The target is the bacterial penicillinase repressor.

Target sequence: MKRPPLANAELAVMELLWDEDQMTARQIREQLYPNTTKAQHGTVQRLLQRLEDKGYVVRDTSQPVLFFSAAVSRRAYAGSQLEALAAKLTGGSLAPLITHFVEQKKISHEDIEQLRAILDDHREEGGQS

Starting nanobody (both chains are numbered sequentially, with no antibody numbering scheme): QVQLVESGGGSVQAGGSLRLSCAASGVISGIDYTGWFRQAPGKQREFVAAIDTDDDSTYYADSVKGRFTITRDNAKNTMYLQMDSLKPEDTAVYYCNAFKFITRRTYVVYWGQGTQVTVSS

Predicted structure:
């Protein structure tokens, strides 16, 4: 399922939820807006509602207070963003994007070796018939 | 310690309205959230509505949004749940609660005794 993209404020909420198992709306507000209590009354509520509507956040209604948690992992979100960028700019291929980082020497040797290992594993699996 | 007493429950026909009250007494300073939960026969207790005592923001279960309204009267230390357009599915024992953080990850919860709401078709 393709989910709508995140606005900057929505991503900030997700970053908190990816770091914690669950949070109340009060805890989210205190982290995002530590010095602005009244001006932000509805902001976190609206962000959480939008994130729920987009499928990124779930609420736990079985607890003594309303807790929220991430429904989509940080890795899954990051992957979807790379796919969207490739679809938009490179015809759905990640190779030109990776080539840029390799040619600009912006990818570490450790990352190259890790990527090579991952690609070798998938080639072996895909070669079975 | 906090004591909570619900009132205002009763029987009503579908489409009707009820207003629940939750009066708080005892040491009520430092309460972070107050709210309403309900439990229908054979079901788990579920969230209905809550209010943040710091900024008065309100939260509702999807099943009651647009029909129920939670409000608070600080002068009377009383919280209210206005329930409009009631449906048979709203039949349950309604509990108010008060929630207080002790640390960032630990808390204490106080519950009322419950008040019955019955909605007949």
């Amino acid at each position: 399922m393709k989910r709508p993209p995140l606005a900057n404020a929505e991503l900030a909420v997700m970053e908190l939820l990816w770091d914690e198992d669950q949070m109340t709306a009060r805890q989210i507000r205190e982290q995002l807006y530590p010095n602005t209590t009244k001006a932000q009354h509805g902001t976190v509520q609206r962000l959480l509602q939008r994130l729920e509507d987009k499928g990124y956040v779930v609420r736990d209604t079985s607890q003594p207070v309303l807790f929220f948690s991430a429904a989509v992992s940080r890795r899954a979100y990051a992957g979807s963003q790379l796919e969207a960028l490739a679809a938009k700019l490179t015809g759905g291929s990640l190779a030109p994007l990776i080539t840029h980082f390799v040619e600009q020497k912006k990818i570490s040797h450790e990352d190259i070796e890790q990527l090579r290992a991952i690609l070798d594993d998938h080639r072996e699996e895909g070669g079975q018939s | 310690q906090v004591q909570l007493v619900e009132s205002g429950g009763g029987s009503v026909q579908a489409g009707g309205s009820l207003r629940l009250s939750c009066a708080a007494s005892g040491v009520i300073s430092g309460i972070d959230y107050t709210g309403w939960f309900r439990q229908a026969p054979g079901k788990q207790r579920e969230f209905v509505a809550a209010i943040d005592t710091d900024d008065d923001s309100t939260y509702y279960a999807d099943s009651v949004k647009g029909r129920f309204t939670i409000t608070r009267d600080n002068a009377k230390n009383t919280m209210y749940l206005q329930m409009d357009s009631l449906k048979p599915e709203d039949t349950a024992v309604y509990y108010c609660n008060a929630f207080k953080f002790i640390t960032r990850r630990t808390y204490v919860v106080y519950w009322g005794q419950g008040t019955q709401v019955t909605v007949s078709s």

All structures and binding effects described here are computed estimates, and experiments would be needed to confirm them.

The first trial changed the binder's Asp32 to Glu in CDR1 and Asp54 to Ser in CDR2. Predicted affinity decreased, so the starting design remained the running best. Glu32 kept the salt bridge and other contacts that aspartate had made with the target's Arg26. Ser54 gave up a salt bridge to the target's Arg29 for hydrogen bonds to both arginines. Losing a negative charge beside this positive patch may have been costly, but the effects of the two changes could not be separated.

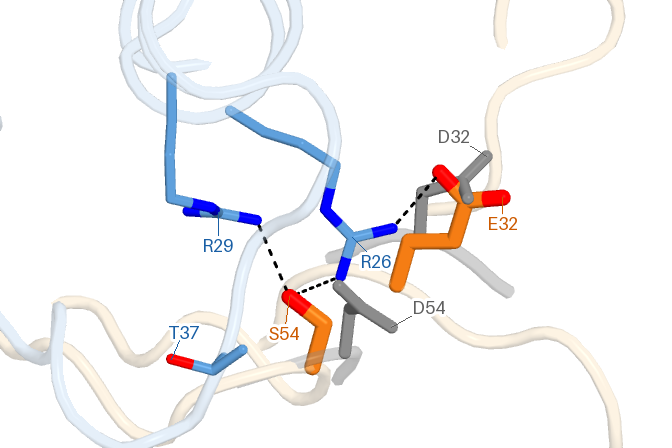
Asp54 to Ser and Asp32 to Glu near the target's Arg26, Arg29 and Thr37, with old side chains in gray, new ones in orange and target residues in blue. Throughout, dashed lines are the polar contacts of just the one model drawn; the text goes by what most predictions agree on, which may be fewer bonds.

Trial 2, Val109 to Ser in the binder's CDR3, gave a lower predicted affinity and was dropped. Both side chains lay against Pro64 in a target loop, but a small hydroxyl group is probably a poorer partner for the nonpolar proline ring than valine's methyl groups. The binder's Asn97 also lost its hydrogen bond to the Pro64 backbone.

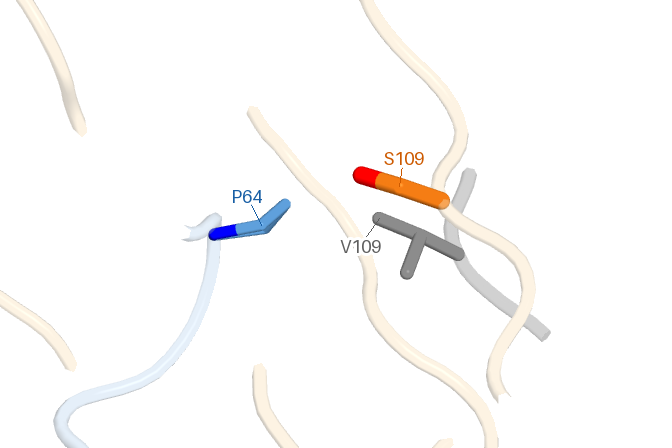
Val109 to Ser beside the target's Pro64.

In trial 3, the binder's Asp52 was changed to Ile in CDR2. Predicted affinity was lower, and the running best stood. Isoleucine still touched the target's Arg26 but could not replace the salt bridge. The binder's Asp32 and Tyr33 also lost hydrogen bonds with that arginine, which suggested that Asp52 helped organize the contacts around it.

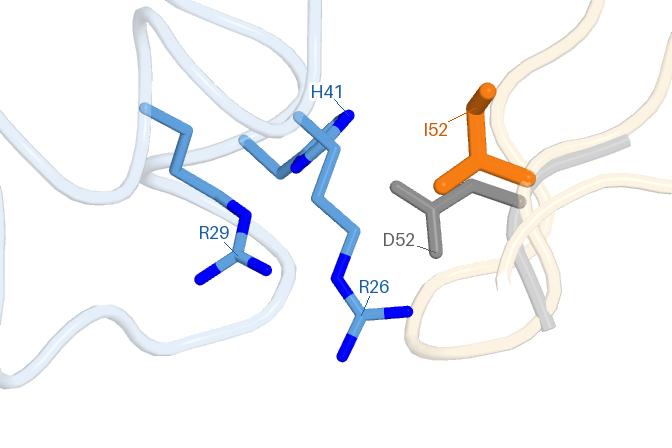
Asp52 to Ile with the target's Arg26, Arg29 and His41.

Trial 4 changed Asp55 to Gly, also in CDR2. Predicted affinity increased, and this design became the running best. Asp55 had formed a salt bridge with the target's Arg29 and a backbone hydrogen bond with its His41, whereas glycine only grazed Lys38 and His41. Its neighbors made new hydrogen bonds, however: the binder's Thr53 to Arg26, and Asp54 a backbone one to His41. Glycine's flexibility may have let the loop settle against the target's helical surface, outweighing the lost charge pair.

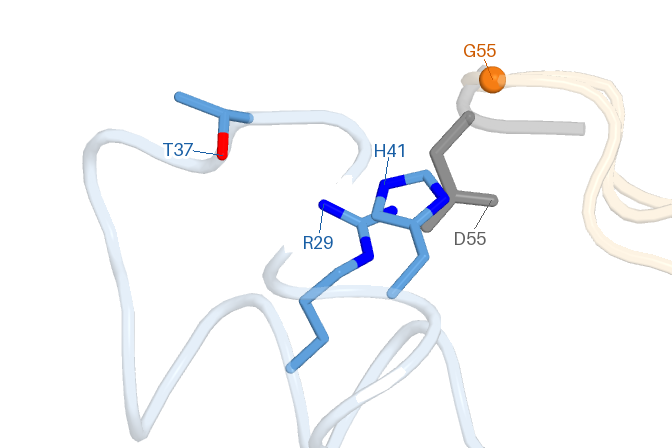
Asp55 to Gly near the target's Arg29, Thr37 and His41.

With Arg105 changed to Tyr in CDR3 for trial 5, predicted affinity was essentially unchanged, and the change was not kept. A salt bridge to Glu20, in a target loop, became a hydrogen bond to the same residue. A neutral donor apparently served about as well as a positive charge here.

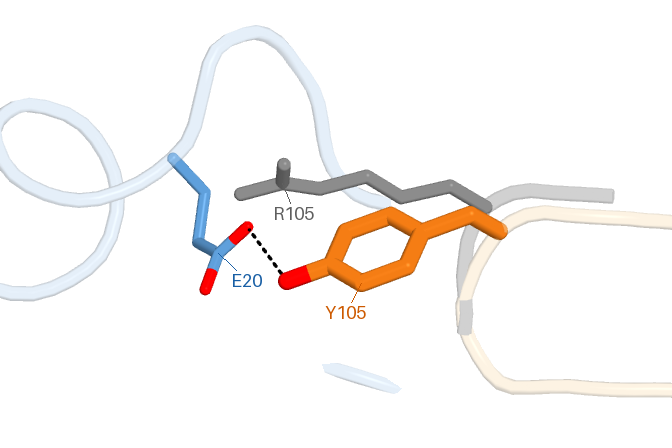
Arg105 to Tyr beside the target's Glu20.

Trial 6 changed the next binder residue, Thr106, to Ser. Predicted affinity held steady, and the running best kept its threonine. Neither residue made a consistent contact with the target, so removing a methyl group had little to act on.

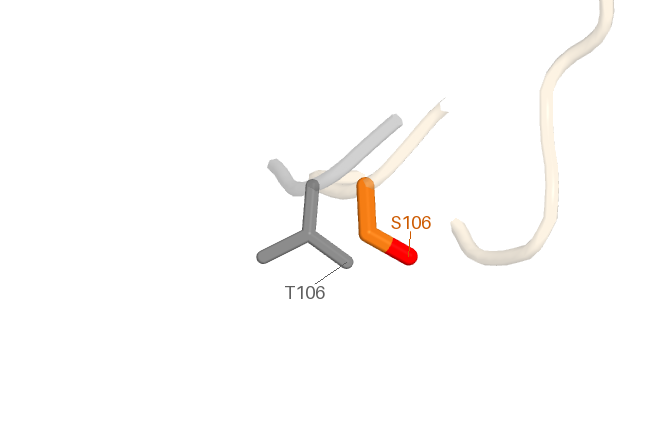
Thr106 to Ser, with no target residue close enough to be drawn.

Phe99 to Leu, in CDR3, was the change in trial 7. The predicted affinity was higher, making this the running best. Phenylalanine had rested on the target's Pro64 and Val65, while leucine touched only Val65. Around it, the binder's Phe37 reached Ser62, Phe101 reached Val65, and Tyr107 formed a hydrogen bond to Gln63, although Tyr33 lost its contacts with Thr24 and Arg26. A smaller side chain that was still hydrophobic may have let the surrounding residues close around this target loop.

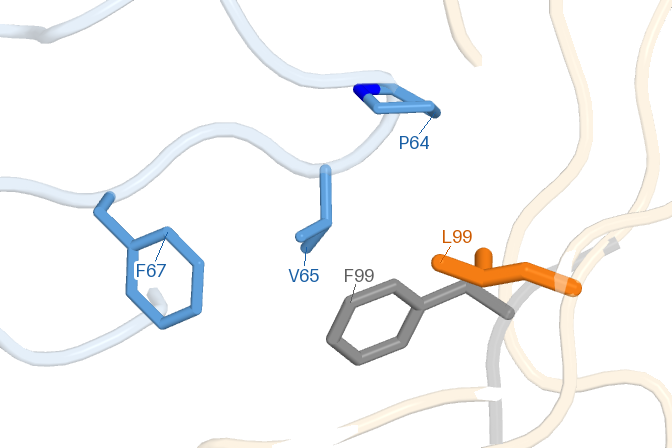
Phe99 to Leu with the target's Pro64, Val65 and Phe67.

Trial 8 changed the binder's Tyr33 to Ile in CDR1. Predicted affinity decreased sharply, and tyrosine stayed. Its ring had lain against the target's Pro64 and Val65, but the shorter, branched isoleucine touched Thr24 instead. The binder's Asp52 also lost its salt bridge to Arg26. Tyrosine's shape seemed to matter both for meeting the target loop and for supporting the charged contacts nearby.

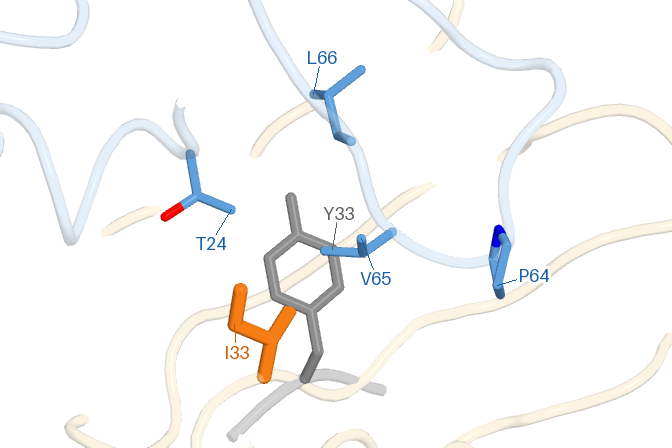
Tyr33 to Ile among the target's Thr24, Pro64, Val65 and Leu66.

In trial 9, Thr58 to Leu in CDR2 left predicted affinity about where it had been, and it was not carried forward. Both residues made a backbone hydrogen bond with Gln45 in a target helix. Such a bond need not depend on the binder's side chain, which probably explained the tolerance. Gains and losses elsewhere appeared to cancel.

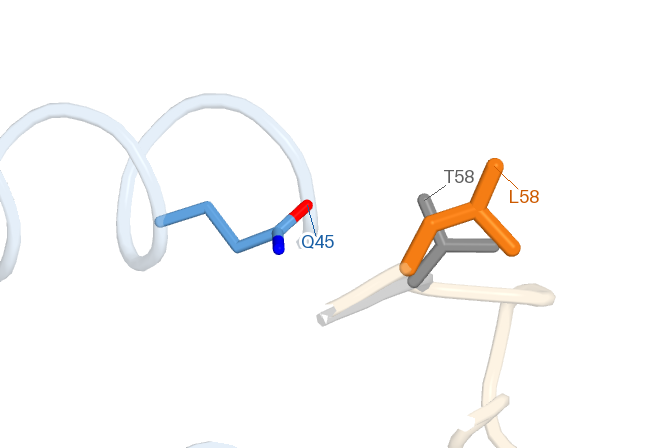
Thr58 to Leu beside the target's Gln45.

Trial 10 changed the binder's Asp54 to Glu. There was no clear difference in predicted affinity, so the running best stood. Glutamate preserved the salt bridge to the target's Arg29 and still touched Arg26 and His41. It lost the hydrogen bonds to His41 and brought its charge near the target's like-charged Glu30. Keeping the pairing with Arg29 was apparently enough, and the extra length offered no advantage.

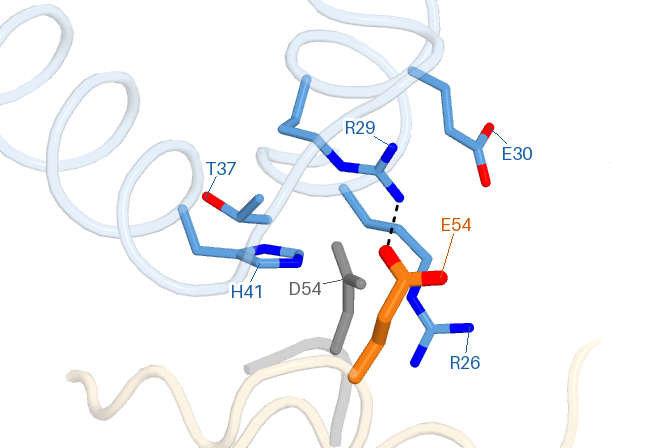
Asp54 to Glu with the target's Arg26, Arg29, Glu30, Thr37 and His41.

For trial 11, the binder's Asp32 was changed to Tyr. Predicted affinity decreased, and the change was discarded. Tyrosine retained the backbone hydrogen bond and close contact with the target's Arg26, but the salt bridge disappeared. Since no other contact changed, the missing negative charge was the likeliest cause.

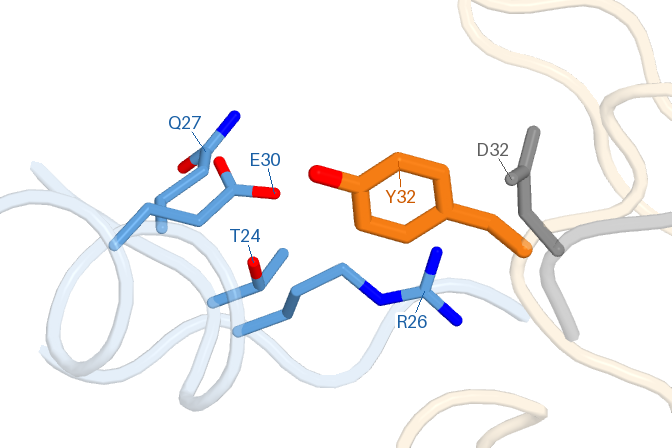
Asp32 to Tyr near the target's Thr24, Arg26, Gln27 and Glu30.

Trial 12, Asn97 to Trp in CDR3, had a lower predicted affinity than the running best and was set aside. Asparagine had only brushed the target's Pro64, and tryptophan made fuller contact with it. Yet the binder's Tyr107 lost Pro64, and its Thr53 and Asp54 lost their contacts with Arg26. The bulky ring may have improved one contact while pushing the rest of the binder out of position.

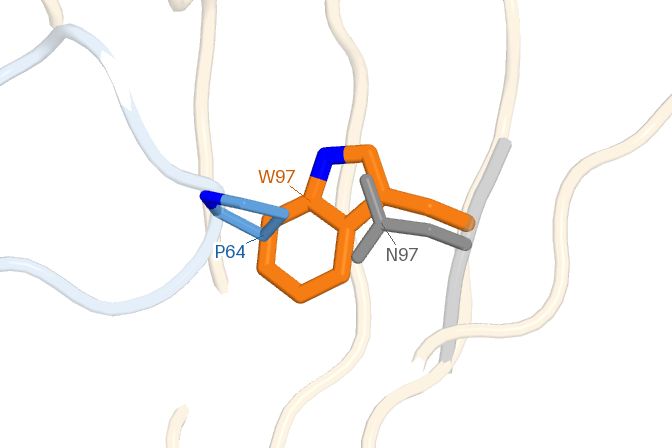
Asn97 to Trp beside the target's Pro64.

Trial 13 combined Ser57 to Ala in CDR2 with Tyr107 to Phe in CDR3. Predicted affinity increased, and both changes entered the running best. Ser57 had touched the target's Gln45, while alanine sat against His41, which also gained contacts from the binder's Asp52 and Tyr59. At position 107, a hydrogen bond to the target's Gln63 and contact with Pro64 and Val65 gave way to contact with Gln63 and Val65. Each change removed a hydroxyl group, possibly reducing the cost of shedding water on binding, but neither was tested alone.

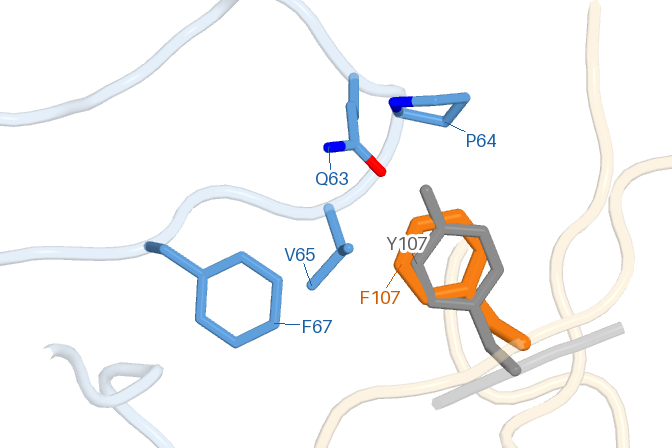
Tyr107 to Phe with the target's Gln63, Pro64, Val65 and Phe67.

In trial 14, the binder's Asp32 was changed to Trp. Predicted affinity was much lower, and aspartate was retained. Tryptophan kept the backbone hydrogen bond with the target's Arg26 and added contact with Gln27, but like tyrosine it could form no salt bridge. The framework residue Phe37 also lost the target's Ser62 and Gln63, suggesting that the larger ring shifted the binder as well as removing a useful charge.

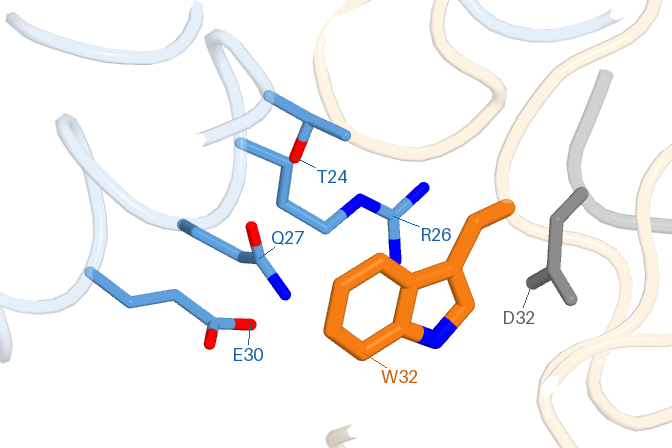
Asp32 to Trp near the target's Thr24, Arg26, Gln27 and Glu30.

Trial 15 paired Thr53 to Arg in CDR2 with Asn97 to Leu in CDR3. Predicted affinity decreased steeply, and neither change was kept. Thr53 had been hydrogen-bonded to the target's Arg26, and Asn97 had touched Pro64. The altered binder could not be placed reliably on the target, leaving no new contacts to interpret. Repulsion between Arg53 and the target's arginines was plausible, but Leu97 could also have contributed.

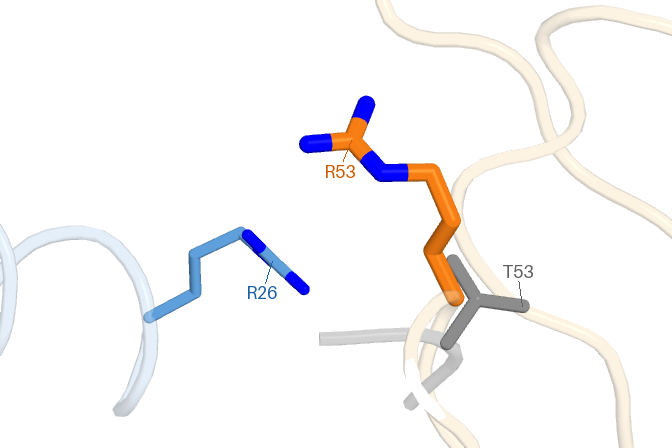
Thr53 to Arg beside the target's Arg26.

Trial 16 changed the binder's Tyr33 to Trp and Asp54 to Trp. The result was a lower predicted affinity, so the running best stood. Trp33 kept tyrosine's contact with the target's Val65, adding Leu66 and a hydrogen bond to the Pro64 backbone. Trp54 lay against the target's Arg26, Arg29 and Thr37, but lost the Arg29 salt bridge and all contact with His41. Those polar losses may have outweighed the added surface, although the pairing left each change's share unknown.

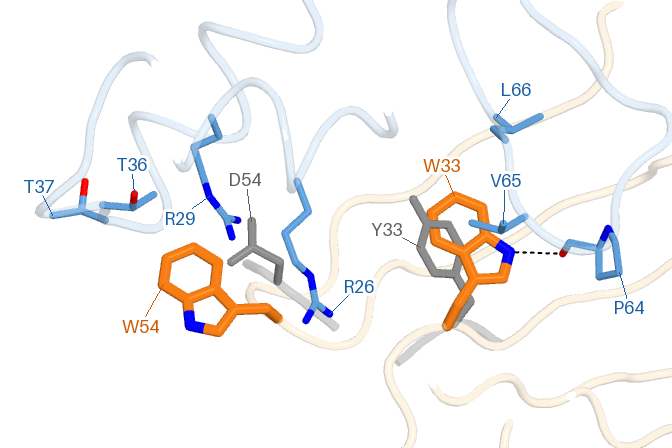
Asp54 to Trp and Tyr33 to Trp with the target's Arg26, Arg29, Thr37, Pro64, Val65 and Leu66.

The best design overall came from trial 13 and carried Asp55 to Gly, Ser57 to Ala, Phe99 to Leu and Tyr107 to Phe. Its predicted affinity was much higher than that of the starting design, with moderate confidence in the modelled interface.

Final sequence: QVQLVESGGGSVQAGGSLRLSCAASGVISGIDYTGWFRQAPGKQREFVAAIDTDGDATYYADSVKGRFTITRDNAKNTMYLQMDSLKPEDTAVYYCNALKFITRRTFVVYWGQGTQVTVSS

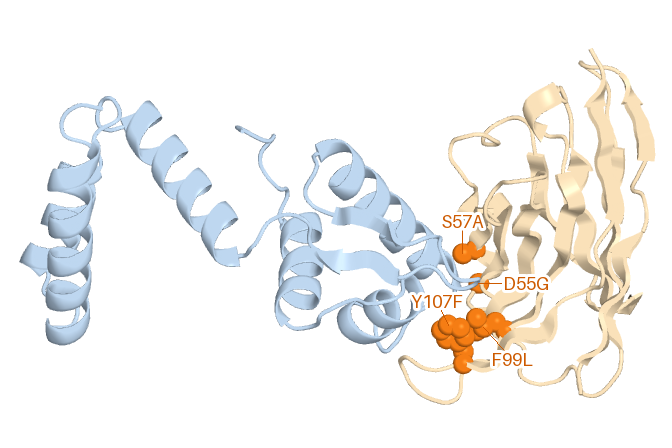
The whole final complex, with the target in pale blue, the binder in pale orange and side chains that differ from the start as orange spheres.

The predictions favored a binder that met two different surfaces of this target. At the helical patch of Arg26, Arg29 and His41, they favored acidic side chains: Asp at binder positions 32 and 52, and Asp or Glu at 54. Not every acid helped, since Gly was preferred at 55. Along the target loop from Thr61 to Leu66, especially Pro64 and Val65, they favored well-fitted hydrophobic or aromatic residues: Tyr33, Leu99 and Val109, alongside the unvaried Phe37, Phe47, Phe101 and Trp111. Ala57 and Phe107 were supported only as a pair, while positions 58, 105 and 106 tolerated the changes tried.

The predictions argued against removing the charge at binder positions 32 or 52, shortening Tyr33 to Ile, making position 109 polar, or putting a bulky ring at 32 or 97. Less certainly, they warned against a neutral residue at 54 and a positive one at 53, facing the target's arginines.